# Charge and Greasy Contact on a Helical Face: Mutations in a Minibinder Against a DUF1330 Protein

The target is a DUF1330 domain-containing protein from a Gammaproteobacteria bacterium. The site is almost entirely helical, and it poses a mixed chemical problem. Acidic residues (Glu15, Glu19, Glu73, Glu76) and basic ones (Lys16, Lys22, Arg29, Arg31) surround nonpolar or small residues such as Val23, Pro26, Met27, Ala30, Leu77 and Leu80. A binder has to cover the nonpolar surface without leaving charges badly matched. How strictly each position enforces this is the question that the mutants below address.

The structures and effects described here are all computed, the effects being a model's judgement of each interface, and no experiment has confirmed any of them.

Target sequence: MSILLVAIMQVKDGEKLAEYRKVVGPMVRARGGELVVKAKKQEDLKGISDDGDLLIFRFADEATFRSWWDSPEYAELIPLRDAGSSGVFTLYTE

The binder is a 94-residue helical minibinder. Its second and third helices face the target.

Starting binder sequence: DSSDEDKEIIARIIKAAMRLVKRLLKKNKKEKKKEKDKDEESKKVINAKSKMLKEIYSSLTSLSRRLESASPEEIESILAELLNLLDIIIMLLN

Folding the sequences together gives this model.
């Protein structure tokens, strides 16, 4: 079953977030993931959700996702991610 | 034979991609040496890009070997893998 990583991200430092995304984008692709949605929140139709950018990545399975998410290479970029953004990352099964 | 023509075209693309990856690796090495006072985050970004490029070069080498004796079905698979690697290389160009 496919895995979806759903990220809601708020910008703290636009230059640092852009730098992070320029490296993480190809890193995710190299580990078998694909960015399938990038969107901005428009409005809440029912209930209240966090503001921010919506990103959805698809991976073929959890092992493929973990090969990136748990990698030492990605771990070294987490300080840059957190300097550039805040947010919530959630894993879904498709 | 159209299969032999496809192999020749694909082999030329693989060789061009390998040359491009080598040039990007040299560029990153020069940039890292010149950035004595770069912050730690910038050095980690350069290192991550270089590691991905080395992995891509290894993958391109493997594709070149597999192509030599590939069946028509294997050629299609090799081409799909090559196109994915090219996309990643392009993402790393910024």
């Amino acid at each position: 079953m496919s895995i979806l990583l759903v990220a809601i991200m708020q910008v703290k430092d636009g230059e640092k977030l852009a730098e992070y995304r320029k490296v993480v984008g190809p890193m995710v692709r190299a580990r078998g993931g694909e960015l399938v949605v990038k969107a901005k929140k428009q409005e809440d139709l029912k209930g209240i959700s966090d503001d921010g950018d919506l990103l959805i990545f698809r991976f073929a399975d959890e092992a493929t996702f973990r090969s990136w998410w748990d990698s030492p290479e990605y771990a070294e970029l987490i300080p840059l991610r957190d300097a550039g953004s805040s947010g919530v990352f959630t894993l879904y099964t498709e | 034979d159209s299969s032999d023509e496809d192999k020749e075209i694909i082999a030329r693309i693989i060789k061009a991609a390998m040359r491009l990856v080598k040039r990007l690796l040299k560029k990153n090495k020069k940039e890292k040496k010149k950035e004595k006072d770069k912050d730690e985050e910038s050095k980690k970004v350069i290192n991550a890009k270089s590691k991905m490029l080395k992995e891509i070069y290894s993958s391109l080498t493997s594709l070149s070997r597999r192509l030599e004796s590939a069946s028509p079905e294997e050629i299609e698979s090799i081409l799909a893998e090559l196109l994915n690697l090219l996309d990643i290389i392009i993402m790393l160009l910024n």

## Glu41 to Arg, Asp87 to Asn, Ile88 to Leu, Leu92 to Pro

This mutant changes four binder residues at once. In the starting design, Glu41 on helix 2 forms a salt bridge with target Lys16 and packs against Leu80. On helix 3, Asp87 forms a salt bridge with Arg29, Ile88 packs on Arg29 and Ala30, and Leu92 packs on Pro26. The mutant is predicted to bind far worse, so the starting design remains the best design so far. The model no longer places the binder with confidence, so there are no new contacts to interpret. Arg41 would put a positive charge near Lys16, and proline tends to disrupt helices; either could contribute, but the four mutations cannot be separated.

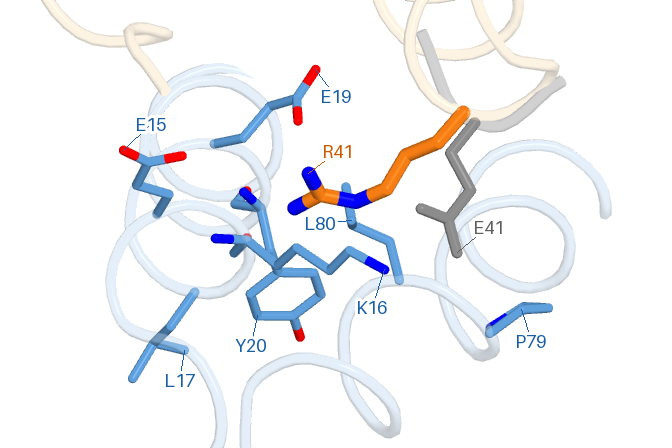
Binder Glu41 to Arg, old side chain gray and new one orange, laid onto the earlier design's pose beside target residues in blue, including Glu15, Lys16, Glu19 and Leu80. Throughout, dashed lines are the polar contacts of just the one model drawn; the description keeps to bonds found in a majority of the models.

## Ser42 to Lys

Ser42 sits on helix 2 at the edge of the interface, where it makes only marginal contact with target Glu19. With lysine there, the mutant is predicted to bind about as well as before, and the mutation is not kept. Lys42 is equally marginal against Glu19, so the possible attraction between opposite charges does not appear as a firm contact. Elsewhere, Lys44 no longer packs on Glu76, nor Val45 on Glu19.

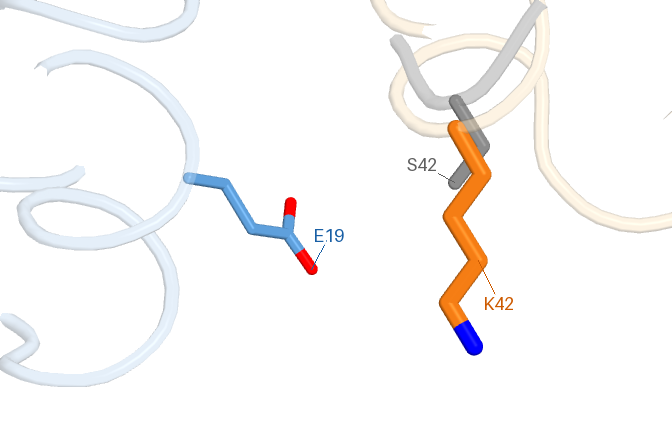
Binder Ser42 to Lys, with target Glu19.

## Asn47 to Arg

Asn47 is also on helix 2, but it has no steady contact with the target. The Arg47 mutant is predicted to bind no differently to any meaningful degree, and asparagine stays. The new side chain finds no steady partner either, which probably explains why even a change from neutral to positive matters so little.

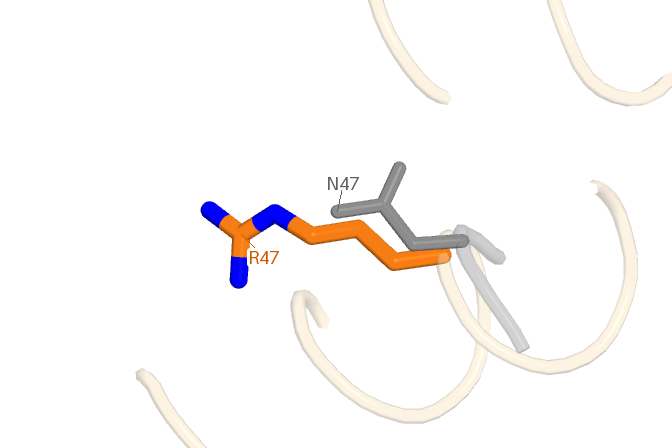
Binder Asn47 to Arg, with no target residue close enough to be drawn.

## Asp87 to Gln

Asp87, on helix 3, forms a salt bridge with target Arg29. Glutamine keeps a polar group but removes the negative charge. Predicted binding is about the same, and the best design so far retains aspartate. Gln87 makes a hydrogen bond to Arg29 and packs against it. This retained polar contact may compensate for the lost salt bridge.

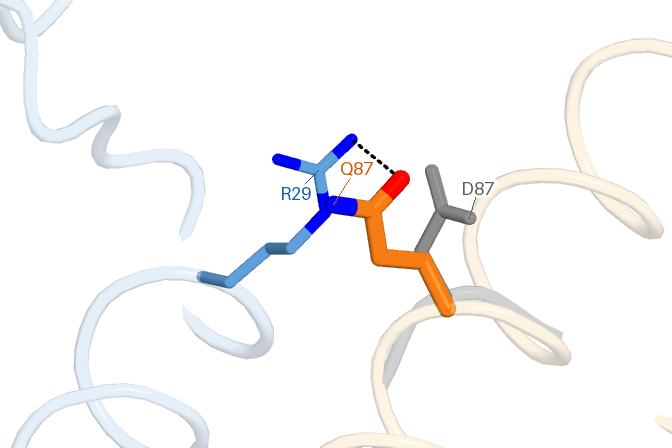
Binder Asp87 to Gln, with target Arg29.

## Met52 to Leu

Met52 lies on helix 2 and packs on target Pro26 and Met27. Leucine replaces one nonpolar side chain with another. This mutant is predicted to bind better and becomes the best design so far, so Leu52 is carried forward. Leu52 touches the same two residues, while the binder's Glu55 gains a salt bridge with target Arg31. Leucine's different shape may suit the nonpolar surface, but the contacts cannot show how much of the gain comes from that and how much from the new salt bridge.

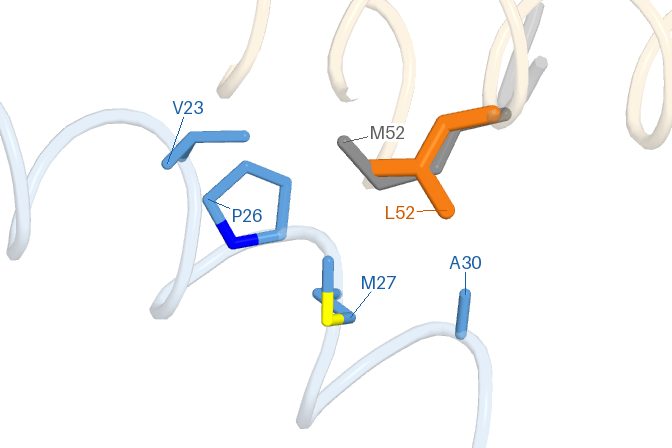
Binder Met52 to Leu, with target Val23, Pro26, Met27 and Ala30.

## Ser42 to Lys, with Leu52 present

The same mutation is now made in the Leu52 design, where Ser42 forms a hydrogen bond to target Glu19. Again the mutant is predicted to bind about equally well, and serine is kept for now. Lys42 gives up the hydrogen bond and only grazes Glu19. That the loss costs so little suggests that this edge contact contributes weakly.

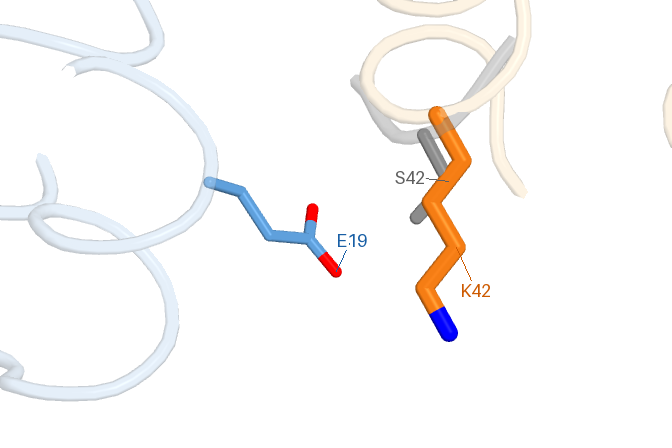
Binder Ser42 to Lys in the Leu52 design, with target Glu19.

## Asp87 to Glu

Asp87 still forms its salt bridge with target Arg29. Glutamate has the same charge on a longer side chain. No real change in binding is predicted, and aspartate remains in the best design so far. Glu87 keeps the salt bridge and also packs on Arg29. The preserved charge pairing is the likeliest reason for the similar result.

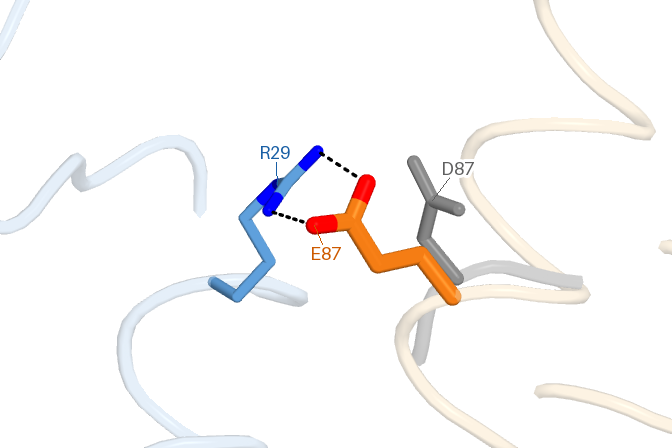
Binder Asp87 to Glu, with target Arg29.

## Glu55 to Trp

Glu55, on helix 2, has a salt bridge with target Arg31 but also lies close to Glu73, which carries the same negative charge. Tryptophan removes both the favorable and the unfavorable charge effects. The mutant is predicted to bind about as well as its parent, and it is not adopted. Trp55 packs on Ala30, and the backbone of binder Asn94 gains a hydrogen bond to Lys22. Against this, Lys49 loses Val23, Lys51 loses Glu73 and Leu52 loses Met27. These gains and losses may roughly cancel.

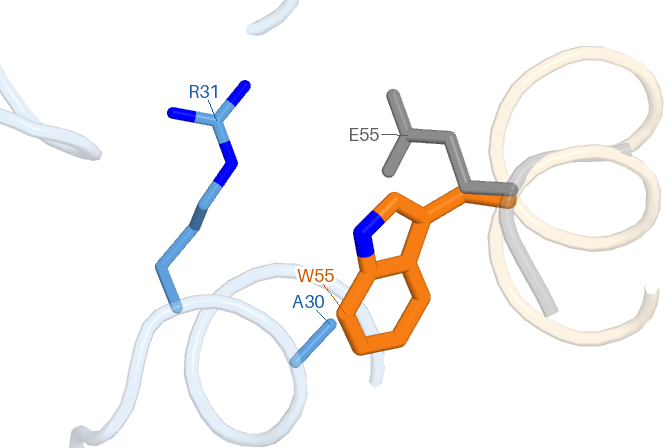
Binder Glu55 to Trp, with target Ala30 and Arg31.

## Lys49 to Asp

Lys49 is on helix 2 and packs on target Val23, a contact that the long carbon chain of lysine can make despite its charged end. Aspartate is short and negatively charged. The Asp49 mutant is predicted to bind far worse, and lysine stays. No trustworthy placement of the binder remains, so new contacts cannot be read. A short acidic side chain probably has little to offer nonpolar Val23.

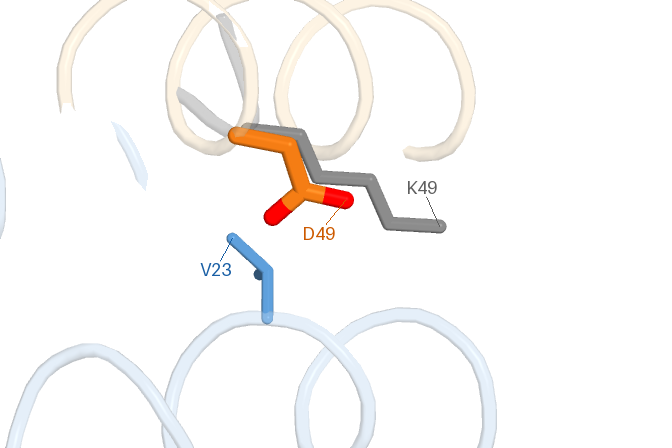
Binder Lys49 to Asp, laid onto the earlier design's pose, with target Val23.

## Glu41 to Asp, Ser42 to Lys, Ala48 to Leu, Lys49 to Leu

These four mutations all fall on helix 2. Beforehand, Glu41 pairs with target Lys16 and packs on Leu80, Ser42 hydrogen-bonds to Glu19, Ala48 packs on Leu77, and Lys49 packs on Val23. The combined mutant is predicted to bind better; it becomes the best design so far, and all four mutations are carried forward.

Asp41 keeps both of its predecessor's contacts, whereas Lys42 makes only a marginal one. Leu48 reaches Val23, Glu73, Glu76 and Leu77, and Leu49 packs on Lys22 and Val23. Lys44 also gains a hydrogen bond to the backbone of Glu76. The added nonpolar surface may help, but this mutant alone cannot assign credit among the four.

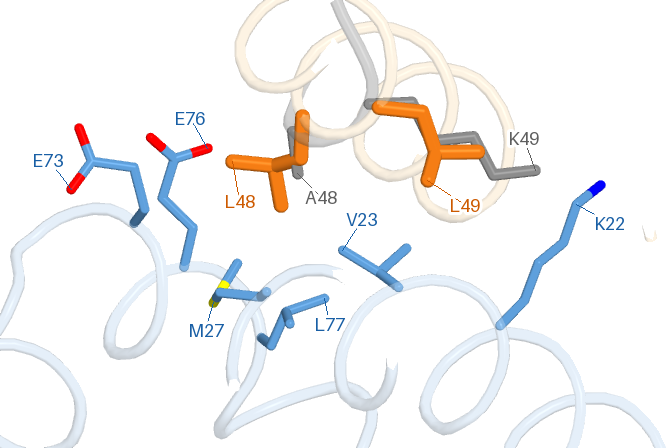
Binder Ala48 to Leu and Lys49 to Leu, with target Lys22, Val23, Met27, Glu73, Glu76 and Leu77.

## Glu5 to Lys

Glu5 is on helix 1, away from the interface, and has no steady target contact. Reversing its charge leaves predicted binding about the same, and glutamate is retained. Lys5 does not contact the target either. Binder Lys42 now packs on Glu19, but this shift brings no clear benefit. Distance from the target is the simplest explanation for the small effect.

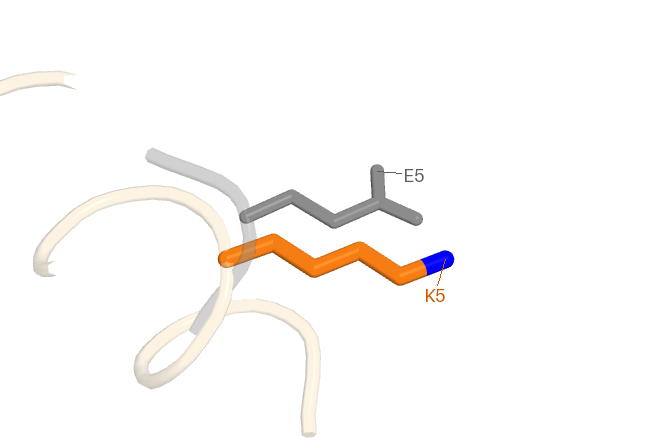
Binder Glu5 to Lys, with no target residue close enough to be drawn.

## Leu49 to Lys

This mutation restores the original lysine at position 49 while keeping the other changes. Leu49 packs on target Lys22 and Val23. The mutant is predicted to be on a par with the best design so far, which keeps leucine. Lys49 packs on the same two residues; Lys42 gains contact with Glu19, and Leu48 loses Val23. Lysine's carbon chain probably substitutes well enough for leucine. The result also suggests that Leu49 is not essential to the gain seen with the four combined mutations.

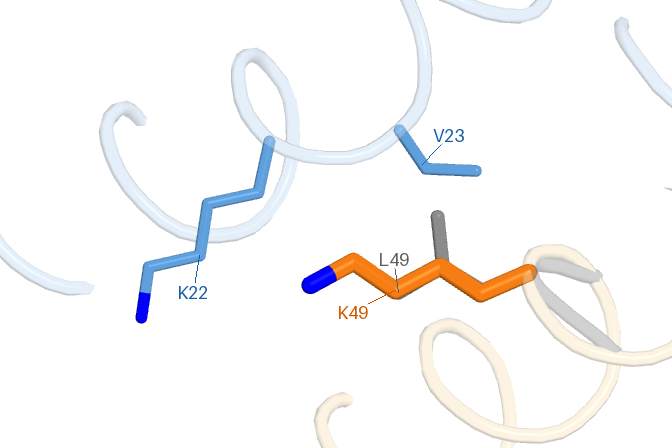
Binder Leu49 to Lys, with target Lys22 and Val23.

## Leu92 to Asp

Leu92 sits near the end of helix 3 and packs on target Pro26. Aspartate exchanges a nonpolar side chain for a charged one. The mutant is predicted to bind worse, so leucine stays. Asp92 does gain a salt bridge with Arg29 and still touches Pro26, and Leu93 now packs there too. However, Asn84 loses its hydrogen bond to Arg29, Met91 loses Gly25 and Pro26, and Glu55 again lies near like-charged Glu73. The new salt bridge apparently does not make up for the lost nonpolar side chain and the disturbed neighbors.

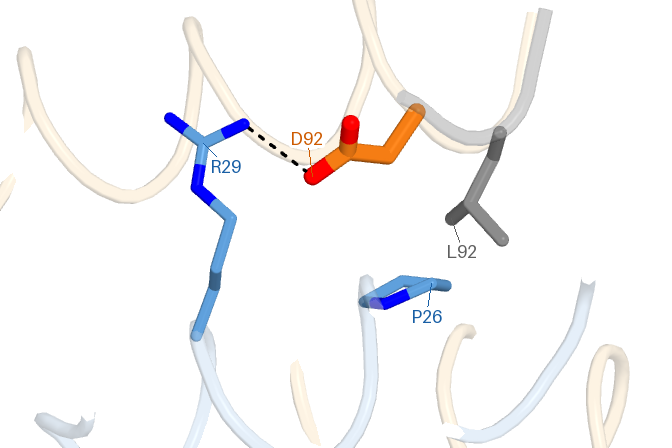
Binder Leu92 to Asp, with target Pro26 and Arg29.

## Leu52 to Thr

Leu52, carried forward earlier, packs on target Pro26. Threonine is smaller and partly polar. A large loss of binding is predicted, and leucine is kept. Thr52 still packs on Pro26, so the listed contact alone does not explain the drop. Reduced nonpolar surface is a plausible cause.

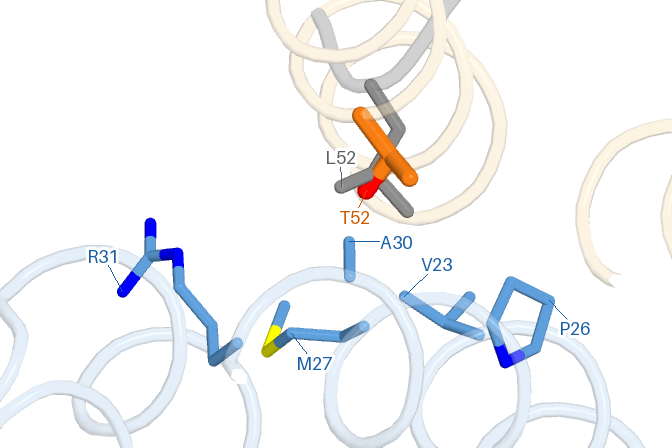
Binder Leu52 to Thr, with target Val23, Pro26, Met27, Ala30 and Arg31.

## Leu92 to Trp

Leu92 packs on target Pro26, and tryptophan offers a much larger, aromatic side chain. This mutant, too, is predicted to bind far worse, leaving leucine in place. Trp92 has no steady contact with the target. Its bulk probably does not fit here, even though it is largely nonpolar.

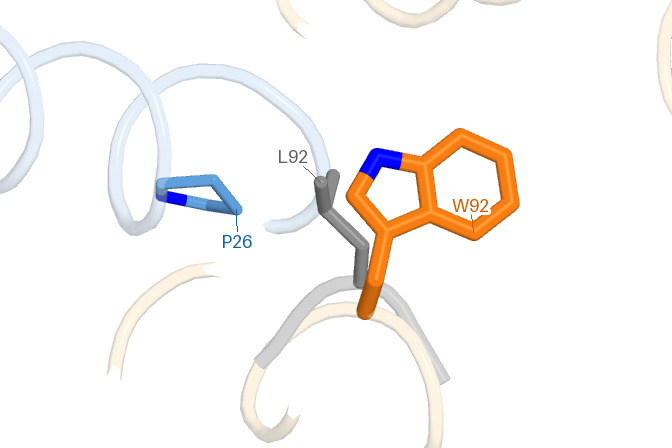
Binder Leu92 to Trp, with target Pro26.

## Leu52 to Arg

Here the leucine that packs on target Pro26 gives way to a long, positively charged side chain. The mutant is predicted to bind far worse, and Leu52 remains. The binder can no longer be placed confidently, so no new contacts can be described. A charge in a place that otherwise favors nonpolar contact is the likely problem.

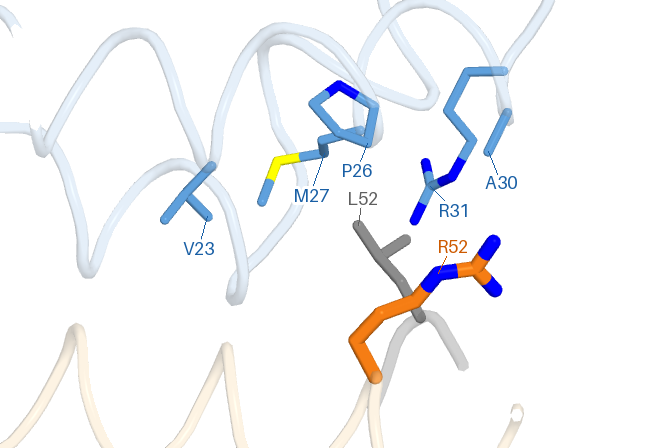
Binder Leu52 to Arg, with target Val23, Pro26, Met27, Ala30 and Arg31.

## Ile88 to Ala

Ile88, on helix 3, packs on target Arg29 and Ala30. Alanine is also nonpolar but considerably smaller. The mutant is predicted to bind better, and Ala88 enters the best design so far. Ala88 touches Pro26 as well as Arg29 and Ala30. Binder Ile56 and Leu85 both gain contact with Ala30, while Leu48 loses Val23. The smaller side chain may relieve crowding and let its neighbors share the surface.

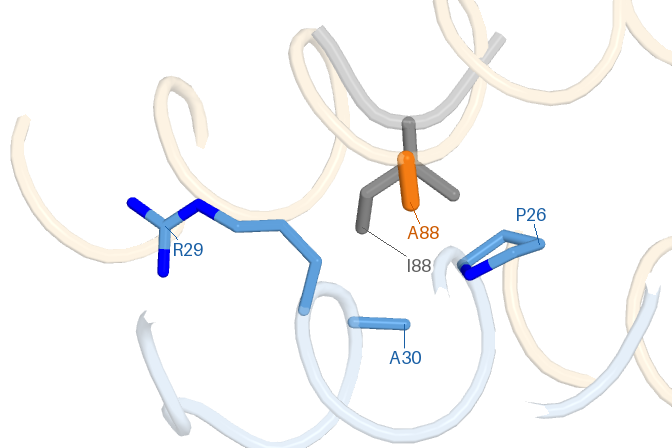
Binder Ile88 to Ala, with target Pro26, Arg29 and Ala30.

## Leu49 to His, Lys51 to Tyr, Glu55 to Ala, Leu92 to Asn

In this mutant, three contacting residues and one without a steady contact change together. Leu49 packs on target Val23, Glu55 forms a salt bridge with Arg31, and Leu92 packs on Pro26; Lys51 has no steady partner. The mutant is predicted to bind far worse, and none of the four mutations is kept. With no reliable pose, the contacts cannot show which one does the damage. Polar Asn92 is a reasonable suspect, since aspartate at that position is also unfavorable, but the combination leaves this unproven.

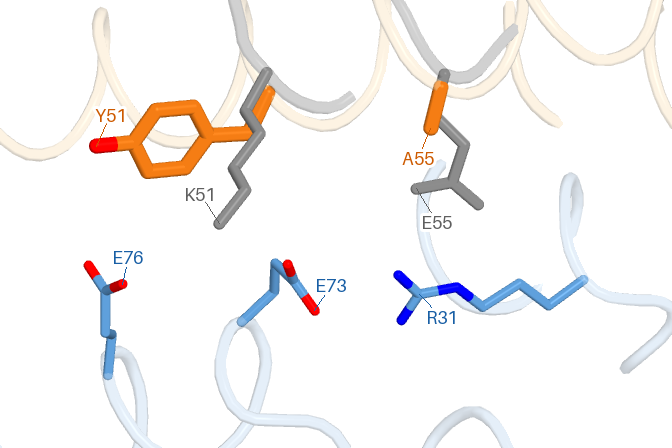
Binder Lys51 to Tyr and Glu55 to Ala, laid onto the earlier design's pose, with target Arg31, Glu73 and Glu76.

## The overall best design

The Ala88 mutant is the overall best. Relative to the starting design it carries Glu41 to Asp, Ser42 to Lys, Ala48 to Leu, Lys49 to Leu, Met52 to Leu and Ile88 to Ala. It is predicted to bind far better than the start, with a confidently modelled interface.

Overall best binder sequence: DSSDEDKEIIARIIKAAMRLVKRLLKKNKKEKKKEKDKDEDKKKVINLLSKLLKEIYSSLTSLSRRLESASPEEIESILAELLNLLDAIIMLLN

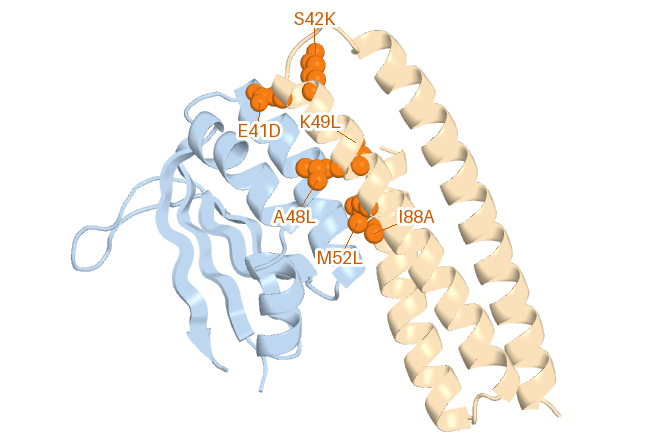
The whole complex, with the target in pale blue, the binder in pale orange, and the side chains that differ from the starting design as orange spheres.

## What this target wants from a binder

The predictions favor a nonpolar core spread over two binder helices. Position 52, facing target Pro26 and Met27, is the most clearly defined: leucine is preferred to methionine, while threonine and arginine are strongly disfavored. Position 92, also against Pro26, favors leucine; aspartate and the much bulkier tryptophan both fare worse. Position 88, near Pro26, Arg29 and Ala30, favors small alanine over isoleucine.

Position 49, beside Val23, accepts leucine or lysine but not aspartate, so a long side chain with nonpolar reach seems to matter more than the absence of charge. Leucine at position 48 covers more of the target than alanine, but its benefit is never isolated, nor is that of aspartate at position 41.

Around this core, charge matching looks useful but adaptable. An acidic residue at position 41 can pair with Lys16, and arginine is risky there, though it is tested only in combination. At position 87, aspartate, glutamate and glutamine all serve against Arg29. Glutamate at position 55 can pair with Arg31, yet tryptophan is tolerated. Position 42, at the edge near Glu19, takes serine or lysine with little difference.

The predictions therefore favor settling the nonpolar contacts at positions 52, 92 and 88 first, then tuning the charged rim. They advise against polar or charged replacements at 52 and 92, and against assuming that a larger side chain makes a better contact.